Minibinder variants against a bacterial mobilisation domain-containing protein

The target is a bacterial mobilisation domain-containing protein.

Target sequence: MKKIKNRERNILKRFFVNEKEDERIKLMMRKTGINNFSIFARRACCNKEIFTLDFSEYKNIISEISSTKSELKRIGNNINQIAKHLNENKNNLTQDVISDYQSQLENLEEKIQKVVKYISEGEKK

Starting binder sequence: MSKKELPSKSLRKKILKAKAKAMYPSYKKLIELYQKMIDILEKIYREQGGKNEFLAKRIKKLKEKKEFMEKTTLPKLEKVMQ

In silico complex, binder last:
Amino acid sequence: MKKIKNRERNILKRFFVNEKEDERIKLMMRKTGINNFSIFARRACCNKEIFTLDFSEYKNIISEISSTKSELKRIGNNINQIAKHLNENKNNLTQDVISDYQSQLENLEEKIQKVVKYISEGEKK
Amino acid sequence: MSKKELPSKSLRKKILKAKAKAMYPSYKKLIELYQKMIDILEKIYREQGGKNEFLAKRIKKLKEKKEFMEKTTLPKLEKVMQ
């Protein structure tokens, strides 16, 4: 058997990269001054924390943040129009309109509460 | 090499802090909108003689929600941002 015997490092790890990944690796090796890929790869893999996120929750949070900003804009514009009408003594508010705006604010508050809860609980160690 | 260049030990913590910072202006704006709605409804309530139970109930609910946001949720968000 013509294998590498008595070597300290005798377990082979290998992987494929695409062109962008290769360029990034070369850049990082240049920045660190490490010219040997085996040394670089061992240091990068063994000394880095790997942070895992539940990607479905992550996507939900991003979607809720974006939806929240859009809804805030829309609701804010409507509230400003109401304030303008009141200052001009053009009061067209009905109980149905008031209830609708209040419900929209409450739904938005609930969405934000979920995001804040996830952020607050995810920050805990 | 100094380990002081890495003040956070977790990428998760950095990501959550960045998201809290992104959400903070929106949450402050939401609290502001709650107050604007309260002001509007209180003006109408006074103009109608202070007897409209529908408005009184809605104003009370809005005030309770705003207080909860200011006293509970906003401080939690601010803590994550630190």

All structures and binding effects described here are computed predictions, not measurements.

The first variant changes K to E at position 13, in the binder's first helix, where the lysine has no stable contact with the target. The predicted effect on binding is neutral. The glutamate finds no partner either, which probably explains why reversing the charge is tolerated. The starting design remains the baseline.

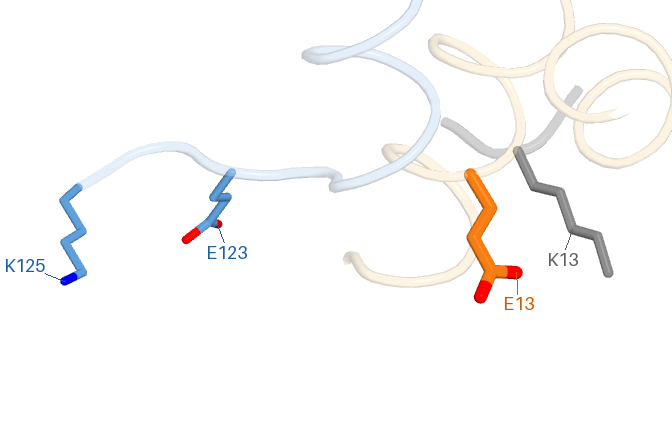
K to E at binder position 13, with the old side chain in gray, the new one in orange, and target E123 and K125 in blue. Throughout, dashed lines are the polar contacts of just the one model drawn; some don't hold up in repeat predictions, and the text doesn't count them.

In the second helix, F to Y at position 68 adds a hydroxyl to a ring that only grazes target Q113. This variant is predicted to be just as able to bind as the baseline, and is not kept. Tyrosine makes the same marginal contact, so the hydroxyl appears to add nothing.

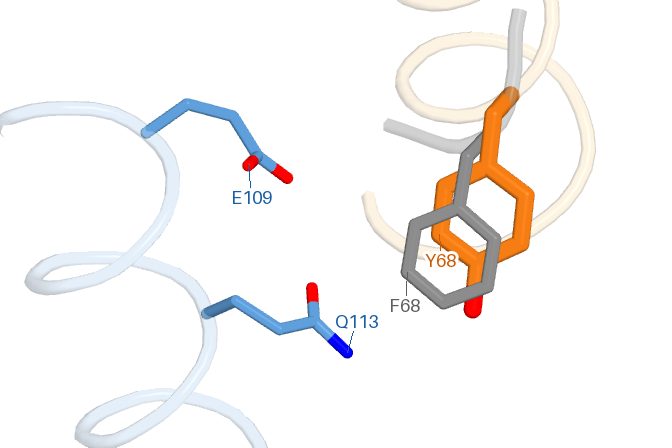
F to Y at binder position 68, with target E109 and Q113.

R to A at position 58 shortens a second-helix side chain that rests against target Q102. The computed affinity improves, and this variant becomes the baseline. Alanine hardly reaches Q102, and binder Y34 loses its packing against target E109. These contact changes do not explain the gain.

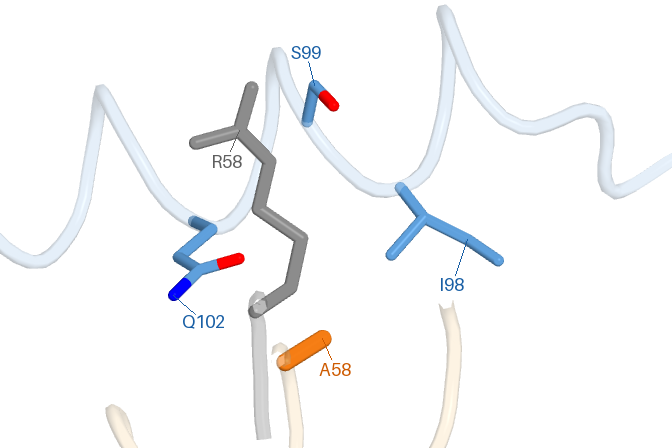
R to A at binder position 58, with target I98, S99 and Q102.

L to F at position 33 enlarges a first-helix residue lying against target L72, G76 and I79. The modelled result is weaker binding, so leucine stays. Phenylalanine keeps those neighbours and adds target I75, but binder I40 loses contact with target A83. The rigid ring may be too bulky to let the helices settle together.

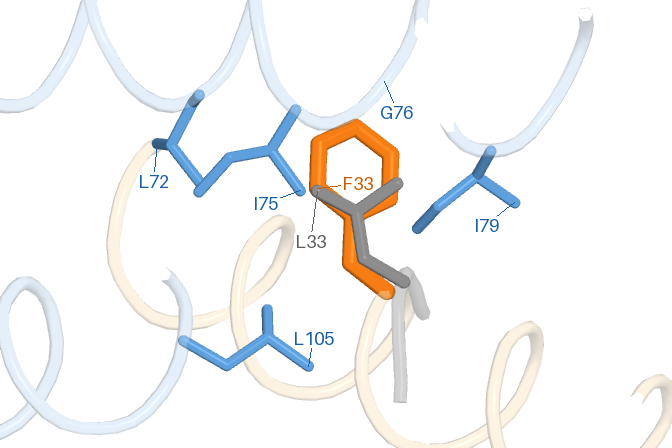
L to F at binder position 33, with target L72, I75, G76, I79 and L105.

One turn earlier, L to Y at position 30 replaces a leucine that contacts target L72, L108 and E109. This mutation is expected to weaken the complex and is dropped. Tyrosine adds packing with target L105 and I112 and hydrogen bonds to the backbone of L105 and E109. However, binder K19, I40 and M69 lose their respective contacts with target I119, I82 and E109. Making room for the ring seems to cost more along the interface than it earns locally.

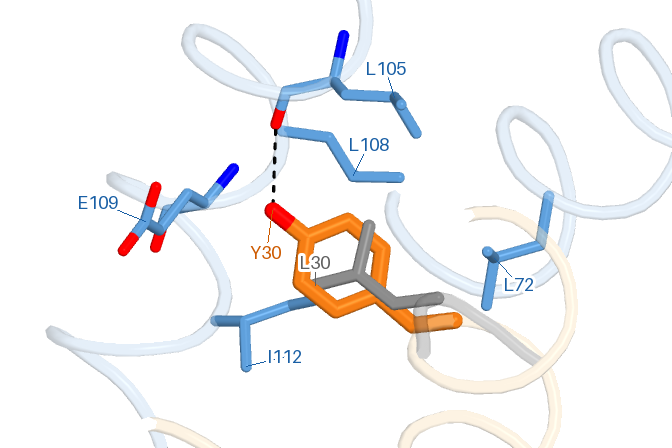
L to Y at binder position 30, with target L72, L105, L108, E109 and I112.

L to I at position 6 alters a binder loop residue with no lasting target contact. No effect on binding is predicted, and the baseline stands. Isoleucine only brushes target T52, presumably too lightly for its different branching to matter.

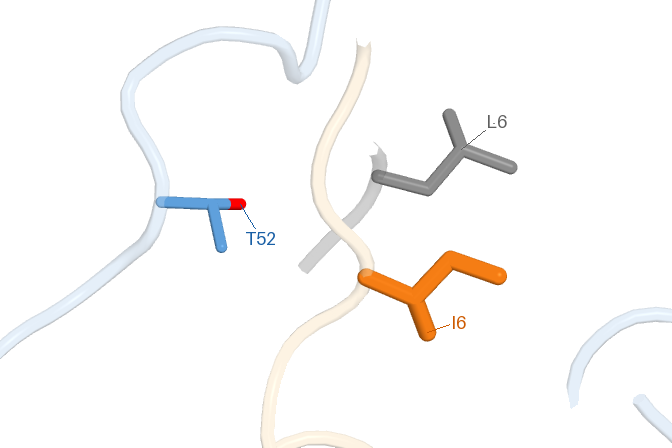
L to I at binder position 6, with target T52.

K to F at position 19 replaces a first-helix lysine that lies against target I61 and I119. The variant is predicted to be far better able to bind, and becomes the baseline. Phenylalanine retains those contacts and adds target Y58, I62 and I65, while binder L11 and L16 pick up target F51 and Y118, respectively. The likely reason is that an aromatic ring fills this hydrophobic patch without the cost of holding a charge among nonpolar side chains.

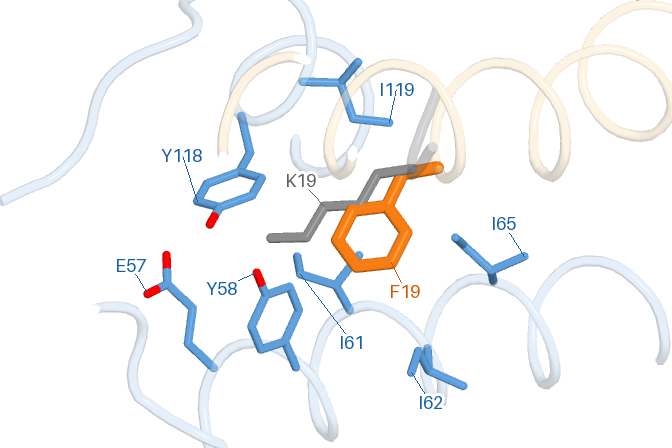
K to F at binder position 19, with target Y58, I61, I62, I65 and I119.

K to R at position 61 exchanges a second-helix residue that forms a salt bridge with target E106. The predicted affinity holds steady, and lysine is retained. Arginine preserves the bridge and adds some packing against E106, suggesting that either positive side chain serves here.

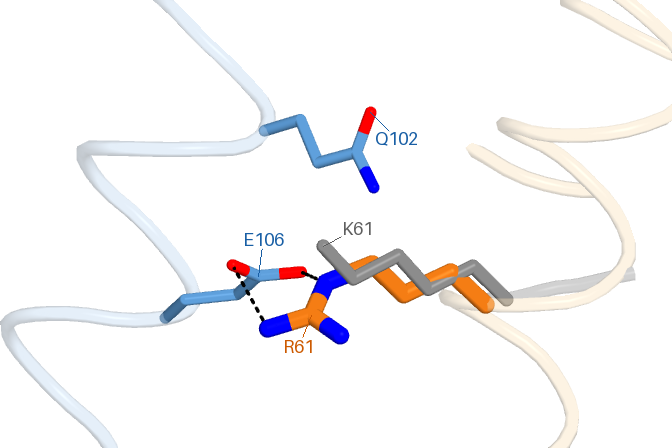
K to R at binder position 61, with target Q102 and E106.

A to R at position 58 restores the starting residue in place of an alanine that skims target Q102. This produces tighter binding in the model, and the variant becomes the baseline. Arginine now hydrogen bonds to target S99 and Q102, the binder shifts on the target, and binder R12 gains a hydrogen bond to target Y118. Removing this same arginine is favorable when position 19 is lysine, so its value seems to depend on the rest of the binder and how it sits.

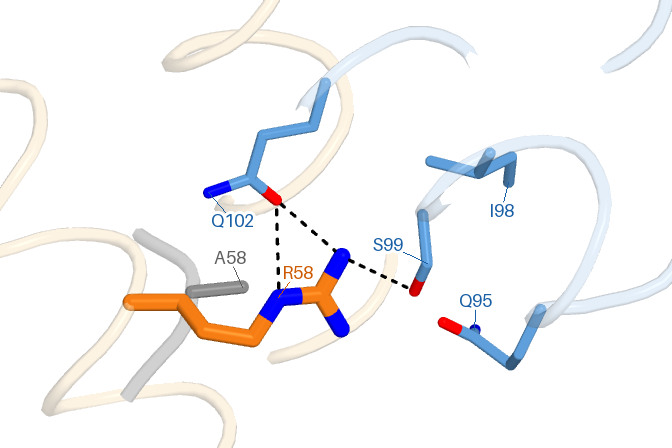
A to R at binder position 58, with target Q95, I98, S99 and Q102.

S to T at position 26 adds a methyl group to a first-helix serine in faint contact with target K69 and L72. The complex is expected to be about as stable as before, so serine stays. Threonine also approaches target T68 and I112, but all its contacts remain glancing, probably too slight to help.

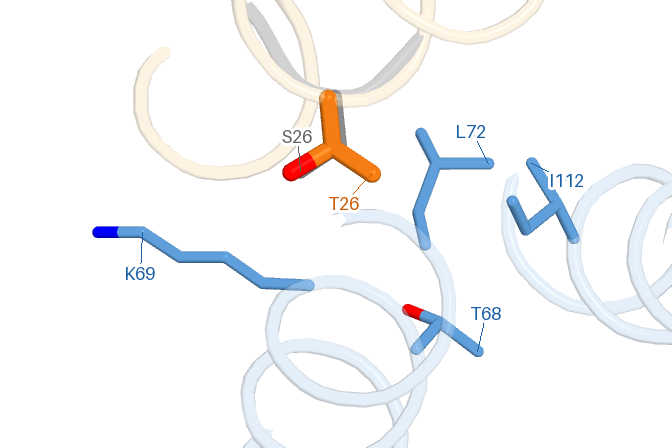
S to T at binder position 26, with target T68, K69, L72 and I112.

Y to V at position 27 removes a first-helix ring that leans on target I112 and V116. The computed effect on binding is neutral, and the baseline is unchanged. Valine scarcely reaches either residue, while binder Y34 gains a hydrogen bond to target E109. The ring's packing appears dispensable, or is offset by adjustments elsewhere.

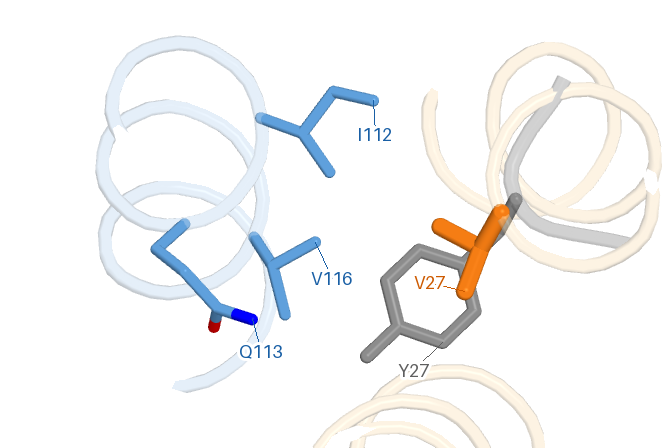
Y to V at binder position 27, with target I112, Q113 and V116.

Y to L at position 27 puts a longer aliphatic side chain in place of the same ring, beside target I112 and V116. This variant is predicted to bind about as well as the baseline and is not adopted. Leucine keeps only a light touch on I112, again suggesting that close packing from this position is optional.

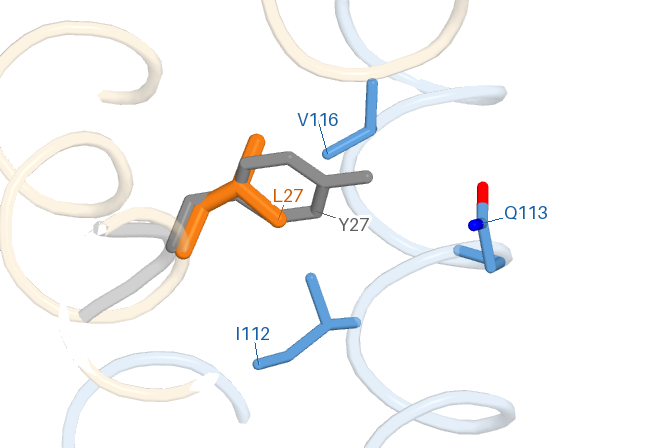
Y to L at binder position 27, with target I112, Q113 and V116.

R to L at position 12 replaces a first-helix arginine that lies along target Y58 and hydrogen bonds to both Y58 and Y118. The predicted affinity declines sharply, and arginine stays. Leucine makes only a marginal contact with Y58. Its shorter, nonpolar side chain cannot bond to the tyrosines, which plausibly accounts for much of the loss.

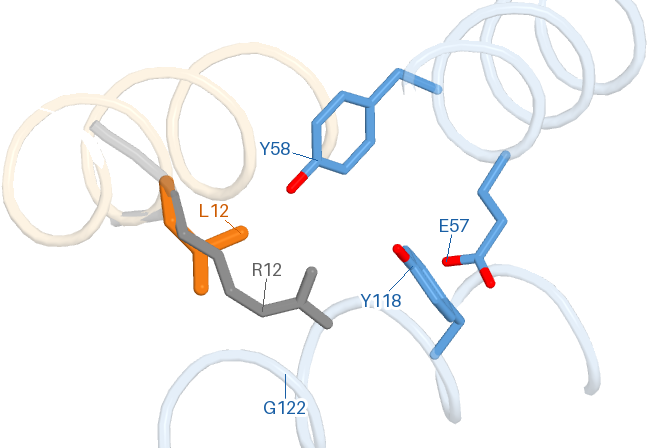
R to L at binder position 12, with target E57, Y58, Y118 and G122.

R to K at position 58 keeps the charge of a residue that hydrogen bonds to target S99 and Q102. The computed result is weaker binding, so arginine is retained. Lysine rests against Q102 but makes neither bond. In this baseline, the hydrogen bonding of the guanidinium group seems to matter more than positive charge alone.

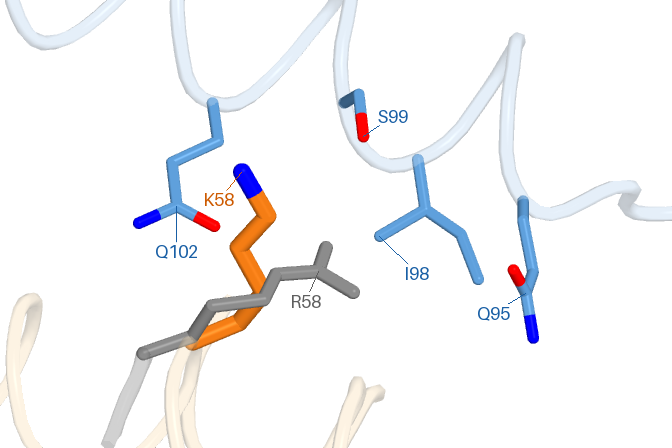
R to K at binder position 58, with target Q95, I98, S99 and Q102.

L to G at position 33 removes a side chain that now sits against target G76 and L105. This is expected to weaken the complex greatly, and the baseline stands. The variant cannot be placed reliably on the target, so its contacts are unknown. Glycine probably leaves a gap in the interface and may also destabilise the first helix.

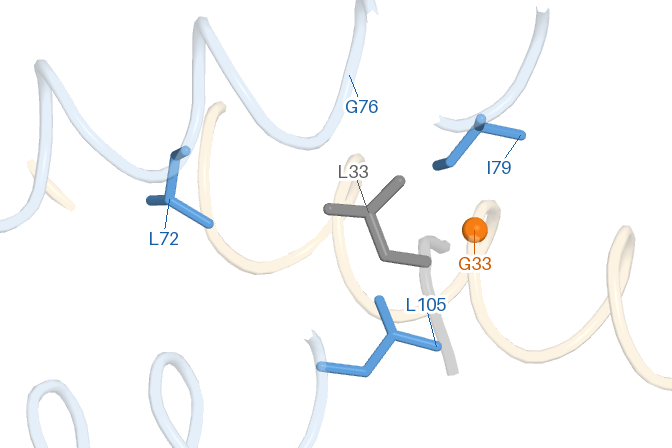
L to G at binder position 33, with target L72, G76, I79 and L105.

K to Q at position 65 neutralises a second-helix lysine that lies against target E109 and forms a salt bridge with it. The predicted effect on binding is unfavorable, and lysine stays. Glutamine instead contacts target E106 and hydrogen bonds to it. That neutral interaction is probably a poor substitute for a charge pair on this acidic stretch of the target.

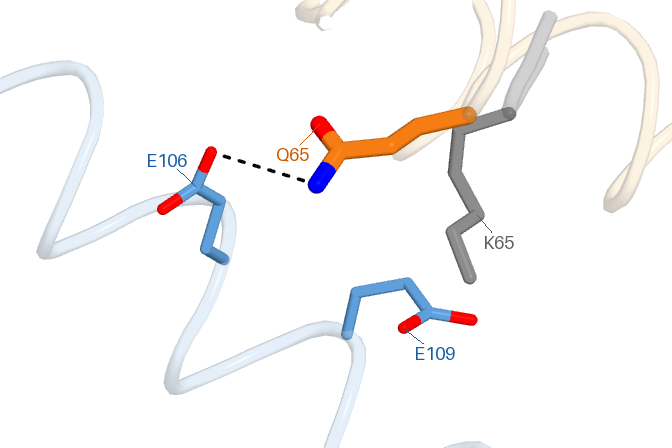
K to Q at binder position 65, with target E106 and E109.

Y to S at position 27 puts a small polar residue where the tyrosine meets target I112 and V116. The variant is predicted to be better able to bind, and becomes the baseline. Serine only grazes I112, but binder L16, A22 and M23 gain contacts with target I119, I65 and T68, respectively. Binder R12 meanwhile loses its packing with target Y58 and its bond to Y118. A residue smaller than valine or leucine may let the first helix settle differently, though serine's own contacts do not explain the gain.

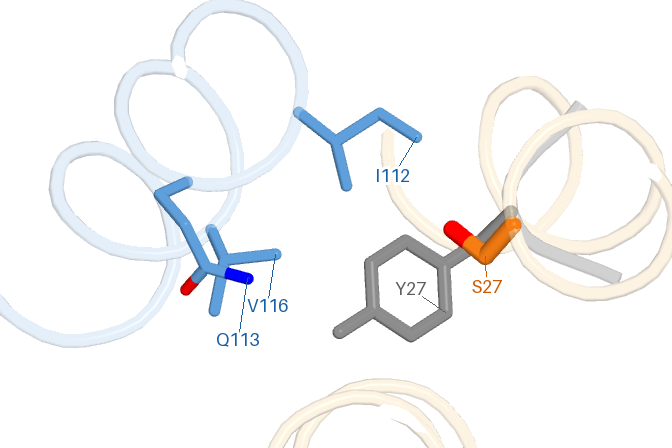
Y to S at binder position 27, with target I112, Q113 and V116.

L to K at position 6 puts a charge on the loop residue, which in this baseline lightly touches target L53. The modelled affinity holds steady, and leucine is retained. Lysine has no stable target contact. Binder E5 gains a backbone hydrogen bond with target D54, and binder R12 a salt bridge with target E57, apparently without net benefit.

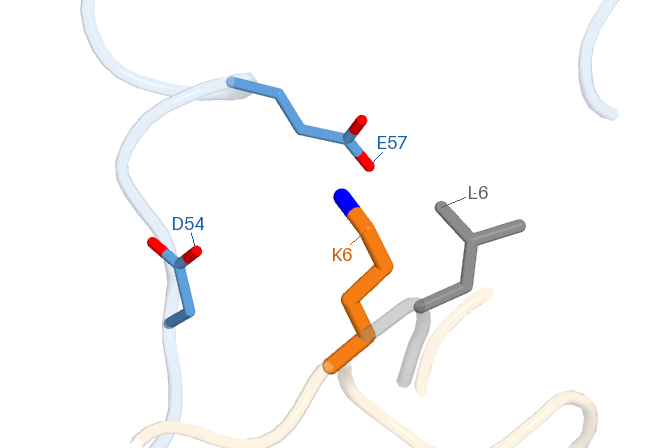
L to K at binder position 6, with target D54 and E57.

The best design overall carries K to F at position 19 and Y to S at position 27, with position 58 back at its original arginine. It is predicted to bind far better than the starting design, and its interface is modelled with confidence.

Final binder sequence: MSKKELPSKSLRKKILKAFAKAMYPSSKKLIELYQKMIDILEKIYREQGGKNEFLAKRIKKLKEKKEFMEKTTLPKLEKVMQ

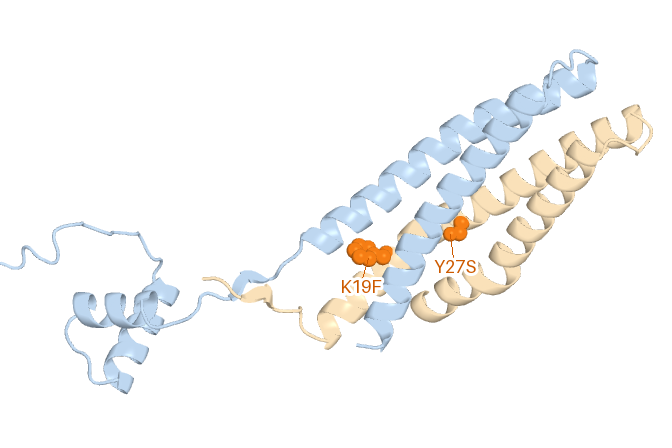
The whole final complex, with the target in pale blue, the binder in pale orange, and the side chains that differ from the start as orange spheres.

The predictions favor a binder that lays a long, mostly hydrophobic face along the target's helices. The clearest preference is for phenylalanine over lysine at binder position 19, amid target Y58, I61, I62, I65 and I119. Leucine suits binder positions 30 and 33, facing the area around target L72, G76 and L105, and a small serine is preferred at position 27. Binder M23, M37, I40 and I44 extend the nonpolar face, and a short strand containing binder K3 and E5 pairs with the backbone of target T52, although no variant tests these residues.

Among the polar positions, the predictions favor arginine at binder position 12, near target Y58 and Y118, and a positive lysine at 65, near target E106 and E109. They also favor arginine at 58 once binder F19 is present. These preferences come from baselines with tyrosine at 27. In the final model, R12 and R58 are not among the binder's main contacts and K65 lies against target E106, so their roles may depend on how the binder sits.

The predictions argue against the aromatic replacements at binder positions 30 and 33, glycine at 33, leucine at 12, lysine at 58 and glutamine at 65. The mutations tried at 6, 13, 26, 61 and 68 make little difference. Extra contacts at a single residue do not ensure better predicted binding, since the fit along the rest of the interface can change with them.